Side-chain choices in an antibody against a DOPA 4,5-dioxygenase family protein

The target is a DOPA 4,5-dioxygenase family protein from Bacteriovoracales, possibly a single domain of it.

Target sequence: MNITVLDYHVHLYYDENSIEFAKDLAHRCKEKFPIEIWHFHEKFVGPHPMWSVQLSVQTADFGRVFEWITLNHKHLIVFTHPNTGDDLLDHTDHAIWLGKSLDLNIDIFKKA

Starting antibody Fv: VH: QVQLVQSGAEVKKPGASVKVSCKASGYTFTLKDVSWVRQAPGQGLEWMGVIWEFGNTDYAQKLQGRVTMTTDTSTSTAYMELRSLRSDDTAVYYCARQSATYLDVWGQGTTVTVSS VL: DIQMTQSPSSLSASVGDRVTITCRASEDIYYDLSWYQQKPGKAPKLLIYAASKLATGVPSRFSGSGSGTDFTLTISSLQPEDFATYYCQQGIYLTTFGQGTKLEIK

Backbone model:
């Protein structure tokens, strides 16, 4: 099986009390590494069971970025997965969790 | 080459609806978001809303209840429908590919004229 | 609601001039500020993202700077094709555009 990792998606999960920490963490990360910060959602979107922001991380940078996030995420739950083009596998078998794991709403990846 | 091609100009009466299409090519459609932006004659850019890659939406507050944004992933096409049209909805309507927080590729624009 | 205020609303300049346009956000937007160029009858074109990064194909005479609430677009030596309207945009709190700055030939 030849699977190509296009990049990594690191999702920081938060609520109304922790969103400011998540913004600070994301921007501190961007100051150190060439990541891309997406929208800070204040509602549930896609498979995510909490409010979240996506950080896109190139494969070459992933090791150092993930090490830094692991040491600095404190109370945030972090969901990380590769982007292989297979959304279902990326959100199930390929999932990496920091803090604790949550049940993702994966039915959106199962075609009707 | 990345391209967004919009449907043609529309002339509508007040109270009608308009649905503008935006066909994407040259990239994996489901990996980027789509924003809609309009511009009334002689005016600046007004953000209307966004449809996120998983189909969730956020709309500008002043348009809440009148606008619906959808996608058809099988044809790589985004749609924006504006209902209960008023004369002040006369504008050029743009779709734009949203990469993270910025709009890197824009459609050519669709002129919608609302007149009695 | 976040507000984006551009200065000036319009200006006149000559080919070869150095021009600066400023954009102020009502709240801290970190570095998430983009600049667009729009010519009459055309769609906007991305010039700058992340406050200072040039979009692909944009000439190096364009530059951006700033962080937090205050941002600047600079054109180091105006060319005839640079006469247009310029918009700033933040994307961290959904999307808000500045009101635009019209750059006209003197």
């Amino acid at each position: 099986m030849n699977i190509t990792v296009l990049d990594y998606h690191v999702h920081l999960y938060y609520d109304e009390n922790s969103i400011e920490f998540a913004k600070d963490l994301a921007h501190r990360c961007k100051e150190k590494f060439p990541i891309e910060i997406w929208h800070f959602h204040e509602k549930f979107v896609g498979p995510h069971p909490m409010w979240s922001v996506q950080l896109s991380v190139q494969t070459a940078d992933f090791g150092r970025v993930f090490e830094w996030i692991t040491l600095n995420h404190k109370h945030l739950i972090v969901f990380t997965h590769p982007n292989t083009g297979d959304d279902l596998l990326d959100h199930t078998d390929h999932a990496i969790w920091l803090g604790k794991s949550l049940d993702l709403n994966i039915d959106i990846f199962k075609k009707a | 080459q990345v391209q967004l091609v919009q449907s043609g100009a529309e002339v509508k009466k007040p109270g009608a609806s308009v649905k503008v299409s935006c066909k994407a090519s040259g990239y994996t459609f489901t990996l980027k978001d789509v924003s809609w932006v309009r511009q009334a004659p002689g005016q600046g850019l007004e953000w209307m809303g966004v449809i996120w890659e998983f189909g969730n939406t956020d709309y500008a507050q002043k348009l809440q209840g009148r606008v619906t944004m959808t996608t058809d992933t099988s044809t790589s096409t985004a749609y924006m429908e504006l209902r209960s049209l008023r004369s002040d909805d006369t504008a050029v309507y743009y779709c734009a590919r949203q990469s993270a927080t910025y709009l890197d590729v824009w459609g050519q624009g669709t002129t919608v004229t609302v007149s009695s | 609601d976040i507000q984006m205020t551009q200065s000036p609303s319009s200006l006149s300049a000559s080919v070869g001039d150095r021009v600066t346009i400023t954009c102020r956000a009502s709240e801290d937007i970190y570095y998430d500020l983009s600049w667009y160029q729009q010519k009459p009858g055309k769609a906007p074109k991305l010039l700058i993202y992340a406050a200072s990064k040039l979009a692909t194909g944009v000439p190096s005479r364009f530059s951006g700077s700033g962080s937090g609430t205050d941002f600047t677009l600079t054109i180091s030596s105006l060319q005839p094709e640079d006469f247009a309207t310029y918009y700033c945009q933040q994307g961290i709190y959904l999307t808000t555009f500045g009101q635009g700055t019209k750059l006209e030939i003197k």

The site centres on a loop stretch from target Pro34 to Pro47, flanked by helical residues including His27, Lys30, Asp87, Ile108 and Phe109. Antibody residues are marked heavy or light and numbered sequentially along each chain. All structures and outcomes here are computed, not measured. Each variant is compared with the parent, the best design up to that point.

1. Heavy Trp52 in CDR-H2 packs against target His39 and His41. Is Trp52His a predicted improvement or regression in binding? Result: A regression. Histidine keeps His41 but loses His39, and new light-chain contacts do not compensate. The larger indole is probably needed to span both histidines.

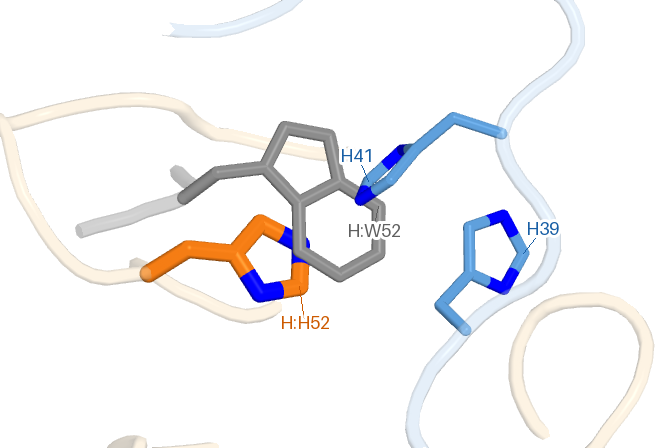
Heavy Trp52His beside target His39 and His41, with the old side chain gray, the new one orange and target residues blue. Dashes in these pictures mark polar contacts in a single prediction; the discussion ignores those that don't recur across predictions.

2. Heavy Asp33 in CDR-H1 only grazes target Trp38. How does Asp33Glu change predicted affinity? Result: It probably raises it, and the variant becomes the parent. Glutamate packs against Trp38, plausibly helped by its extra methylene. Light Ile92 also gains contact with target His27, while heavy Asn56 loses its hydrogen bond to the target Gly46 backbone.

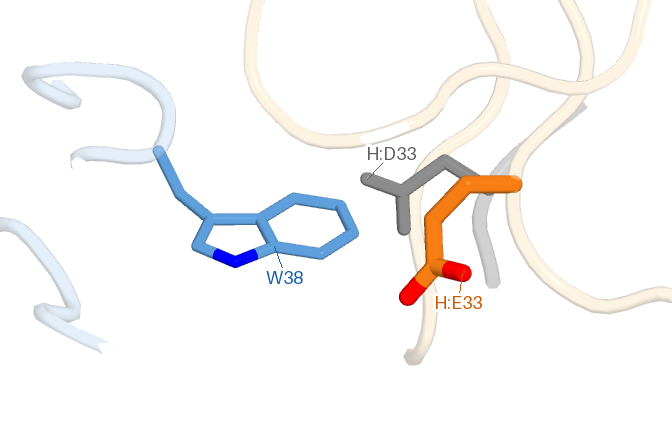
Heavy Asp33Glu beside target Trp38.

3. Heavy Thr57 in CDR-H2 hydrogen-bonds through its backbone to target Lys43. Does Thr57Ile make a weaker predicted binder? Result: Yes, weaker. The backbone bond survives, so the contacts do not explain the loss. Isoleucine may simply add hydrophobic surface with nothing to pack against.

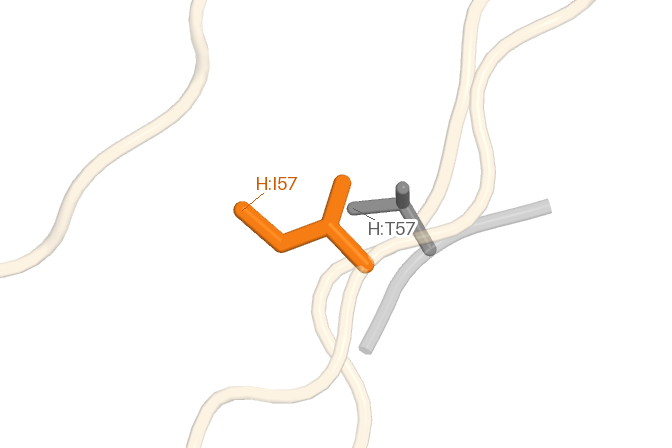
Heavy Thr57Ile, with no target residue near enough to draw.

4. Heavy Ser99 in CDR-H3 lies at the edge of target Trp38. For modelled binding, is Ser99Lys a step forward or back? Result: Forward, and it is carried on. Lysine still only brushes Trp38, and light Ile92 loses target His27, so no new contact accounts for the gain. A positive charge may suit the neighbourhood of target Glu36.

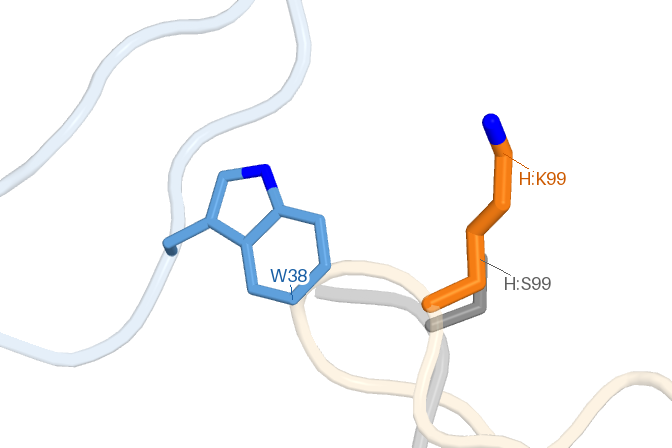
Heavy Ser99Lys beside target Trp38.

5. Heavy Phe54 in CDR-H2 rests on target Gly46, Pro47, Ile108 and Phe109. What does Phe54Leu do to expected affinity? Result: It probably lowers it sharply. The variant cannot be placed with confidence, so its contacts are unknown. Leucine may be too small, and the wrong shape, to cover this nonpolar patch as a flat ring does.

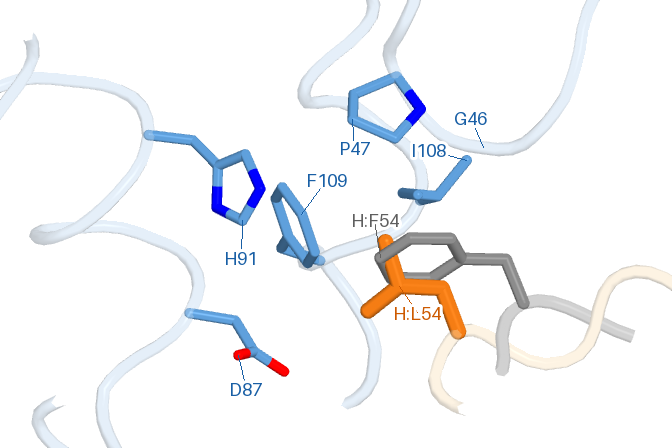
Heavy Phe54Leu with target Gly46, Pro47, Asp87, Ile108 and Phe109.

6. Heavy Lys99 makes only glancing contact with target Trp38. Is binding predicted to weaken with Lys99Pro? Result: Yes, greatly. Proline brushes Trp38 too, but heavy Tyr102 loses its hydrogen bond to target Glu36, and added light-chain packing does not make up for it. Proline removes the charge and restricts the backbone, which may distort CDR-H3.

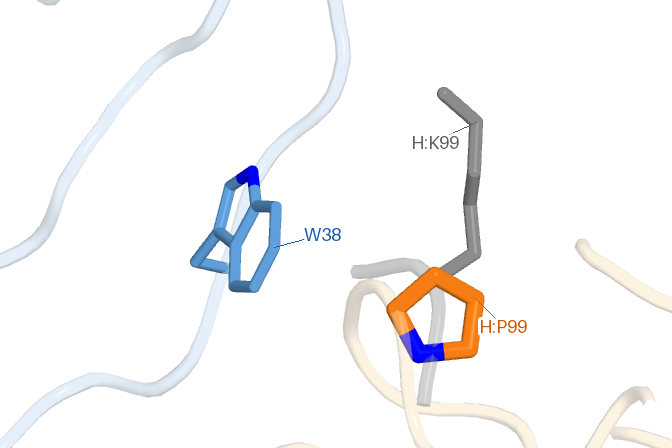
Heavy Lys99Pro beside target Trp38.

7. Heavy Asn56 in CDR-H2 packs against target Val45. Is Asn56Tyr a computed improvement or regression? Result: A regression. Tyrosine still lies on Val45, and the light chain gains contacts with target His27 and Glu31, so the cause is unclear. A bulky ring may fit poorly against this part of the target loop.

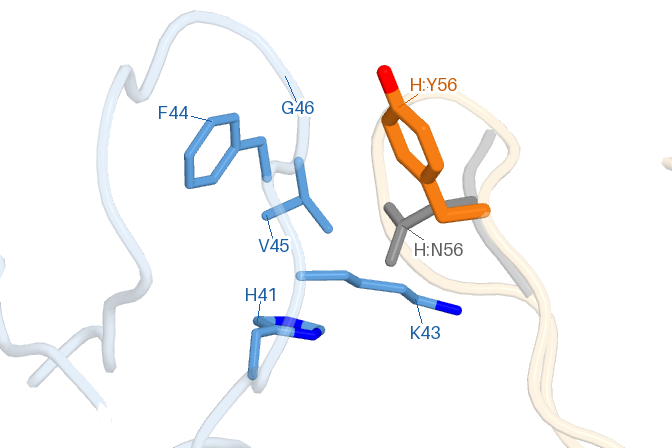
Heavy Asn56Tyr near target Lys43, Phe44, Val45 and Gly46.

8. Heavy Glu33 packs against target Trp38. How does Glu33Thr affect predicted affinity? Result: It probably raises it, giving a new parent. Threonine keeps the packing, heavy Asn56 regains its bond to the target Gly46 backbone, and heavy Phe54 now reaches target Asp87. A compact, neutral side chain may meet the indole without the cost of partly burying a charge.

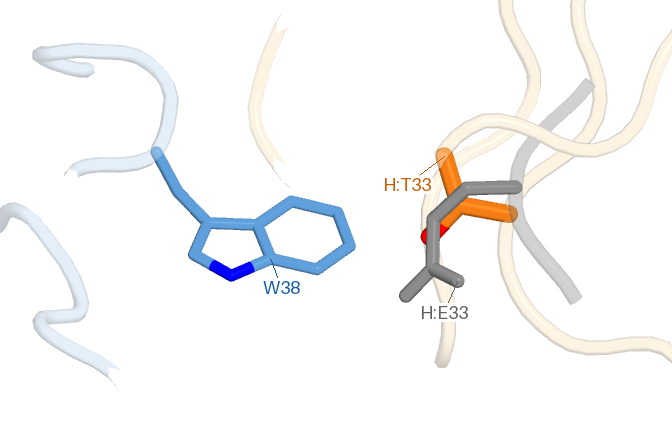
Heavy Glu33Thr beside target Trp38.

9. Heavy Asp58 in CDR-H2 forms a salt bridge with target Lys43. Would Asp58Glu be expected to bind more weakly? Result: Yes. The salt bridge remains, but heavy Phe54 loses target Asp87 and heavy Asn56 loses its bond to target Gly46. The longer side chain may nudge CDR-H2 out of position.

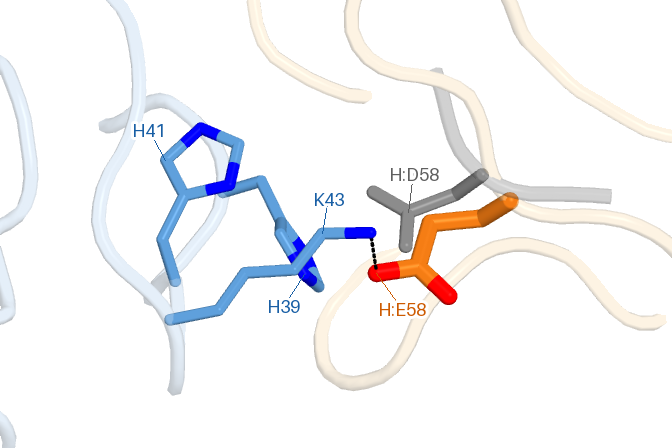
Heavy Asp58Glu with target His39, His41 and Lys43.

10. Heavy Asp58 pairs its charge with target Lys43. In predicted binding, is Asp58Tyr a gain or a loss? Result: A loss. Tyrosine packs against target His39, His41 and Lys43 and hydrogen-bonds to His41, but the salt bridge is gone. The broader contact appears to be worth less than the charge pair.

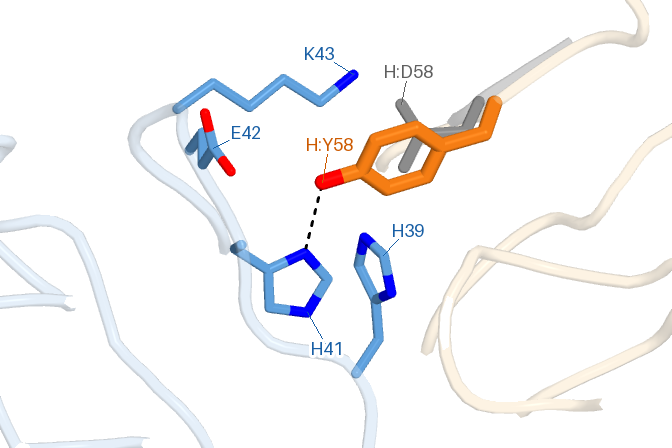
Heavy Asp58Tyr with target His39, His41 and Lys43.

11. The carboxylate of heavy Asp58 meets target Lys43. How does the similarly sized amide of Asp58Asn change modelled affinity? Result: It probably lowers it. Asparagine forms no salt bridge and only skims target His39, while heavy Phe54 loses target Asp87 and heavy Asn56 its bond to target Gly46. Together with the glutamate variant, this suggests that both charge and length matter.

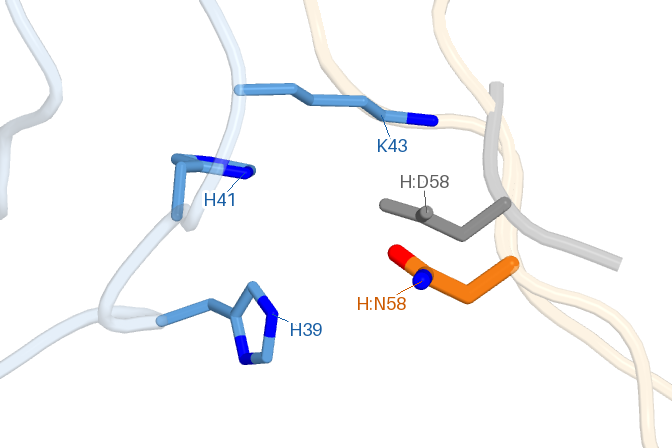
Heavy Asp58Asn with target His39, His41 and Lys43.

12. Heavy Phe54 touches target Gly46, Pro47, Asp87, Ile108 and Phe109. Does Phe54Lys weaken predicted binding? Result: Yes, by a wide margin. Lysine forms a salt bridge with Asp87 but abandons the nonpolar patch, and the hydrogen bonds from heavy Asn56 and Tyr102 disappear. An ion pair seems a poor exchange for the ring's packing.

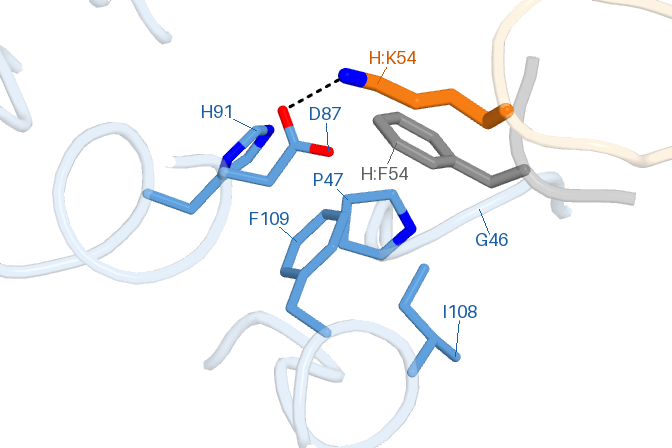
Heavy Phe54Lys with target Gly46, Pro47, Asp87, Ile108 and Phe109.

13. Heavy Asn56 lies on target Val45 and hydrogen-bonds to the target Gly46 backbone. Is Asn56Asp a predicted improvement or regression? Result: An improvement, and the variant becomes the parent. The contacts are unchanged, so they do not explain the gain. A carboxylate may accept the backbone hydrogen bond more strongly, or benefit from nearby target Lys43.

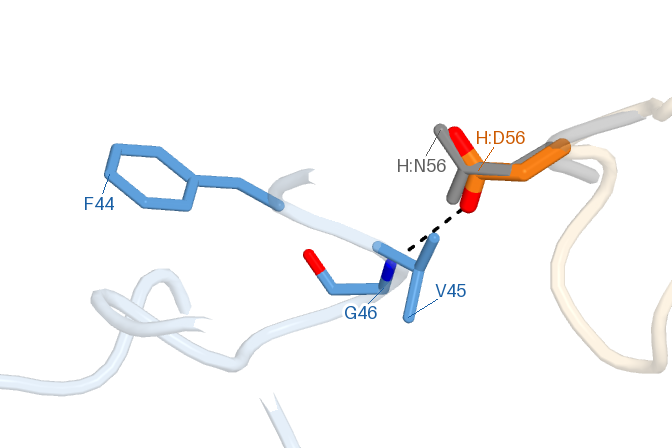
Heavy Asn56Asp with target Phe44, Val45 and Gly46.

14. Heavy Asp58 is still paired with target Lys43. What happens to computed affinity with Asp58Trp? Result: It probably falls steeply. Tryptophan packs against target His41 and Lys43, and light Tyr93 gains packing and a hydrogen bond with target Lys23. Losing the salt bridge while adding so much bulk likely outweighs these gains.

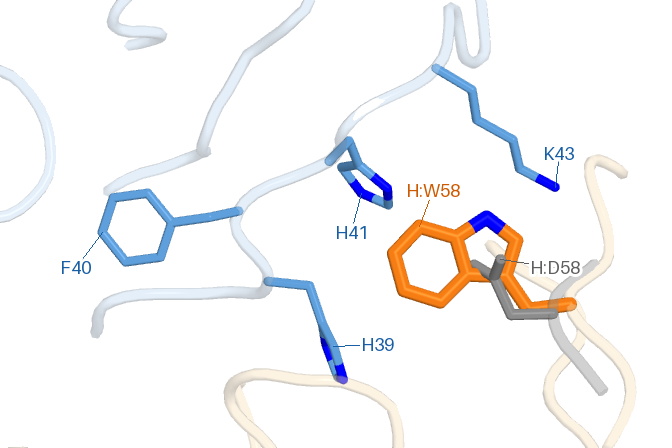
Heavy Asp58Trp with target His39, Phe40, His41 and Lys43.

15. In the current parent, heavy Lys99 packs against target Glu36. Is Lys99Arg a weaker binder in the model? Result: Not weaker, just about equivalent, so lysine stays. Arginine keeps the packing and adds a salt bridge to Glu36, while light Asp32 loses its hydrogen bond to target His27. These changes may cancel, and either long, basic side chain seems to suit the position.

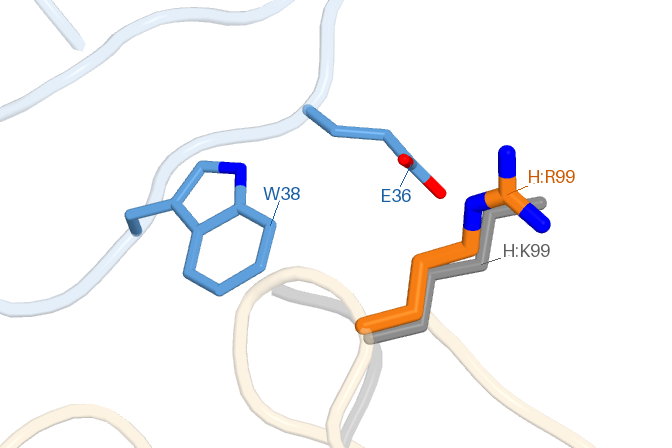
Heavy Lys99Arg with target Glu36 and Trp38.

16. Heavy Phe54 spans target Gly46, Pro47, Asp87, Ile108 and Phe109. Does Phe54Met improve or worsen predicted binding? Result: It worsens it. Methionine retains only Gly46 and Phe109, and a new hydrogen bond from light Tyr93 to target Lys23 does not compensate. A flexible nonpolar chain seems to replace the ring only in part.

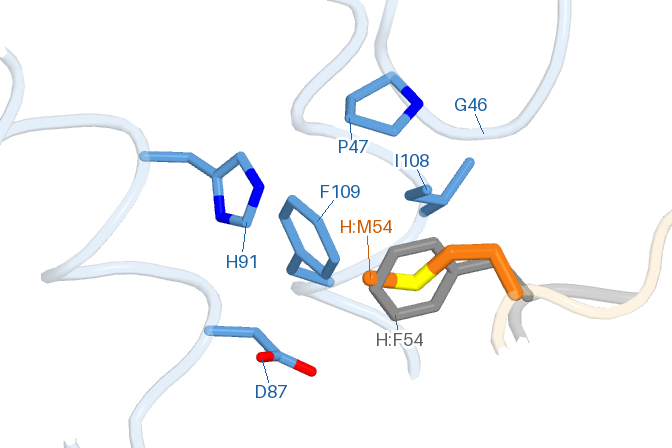
Heavy Phe54Met with target Gly46, Pro47, Asp87, Ile108 and Phe109.

The best design is variant 13, carrying heavy Asp33Thr + Asn56Asp + Ser99Lys. It is predicted to bind far better than the starting antibody, and its interface is modelled with confidence.

Final sequence: VH: QVQLVQSGAEVKKPGASVKVSCKASGYTFTLKTVSWVRQAPGQGLEWMGVIWEFGDTDYAQKLQGRVTMTTDTSTSTAYMELRSLRSDDTAVYYCARQKATYLDVWGQGTTVTVSS VL: DIQMTQSPSSLSASVGDRVTITCRASEDIYYDLSWYQQKPGKAPKLLIYAASKLATGVPSRFSGSGSGTDFTLTISSLQPEDFATYYCQQGIYLTTFGQGTKLEIK

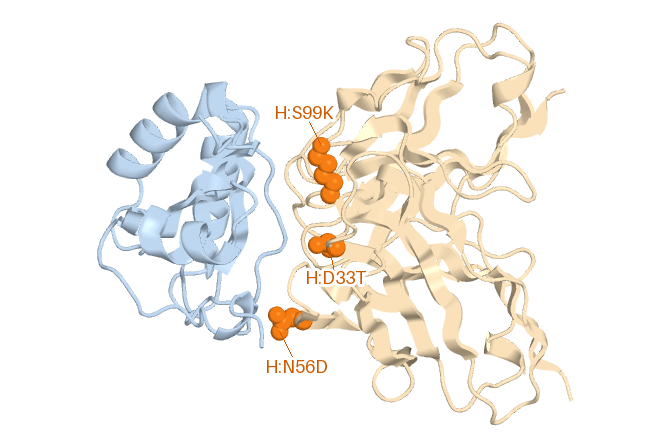
The final complex, with the target pale blue, the binder pale orange and side chains that differ from the start as orange spheres.

The predictions favor an interface carried largely by CDR-H2. Heavy position 54 wants phenylalanine over target Gly46, Pro47, Ile108 and Phe109, and heavy 52 wants a ring as broad as tryptophan's across target His39 and His41. Short acidic side chains suit heavy 56, against target Val45 and Gly46, and heavy 58, opposite target Lys43. Threonine is preferred at heavy 33, against target Trp38, and at heavy 57. Heavy 99 favors lysine or arginine near target Glu36. Heavy Ala100 and Tyr102 and light Tyr30, Asp32, Ile92 and Leu94 also meet the target, but their preferences are untested.

Among heavy-chain choices, the predictions argue against nonaromatic residues at 54, histidine at 52, bulky rings at 56 or 58, a longer or neutral side chain at 58, isoleucine at 57 and proline at 99. They also warn against giving up aromatic packing or a well-placed salt bridge merely to gain new contacts.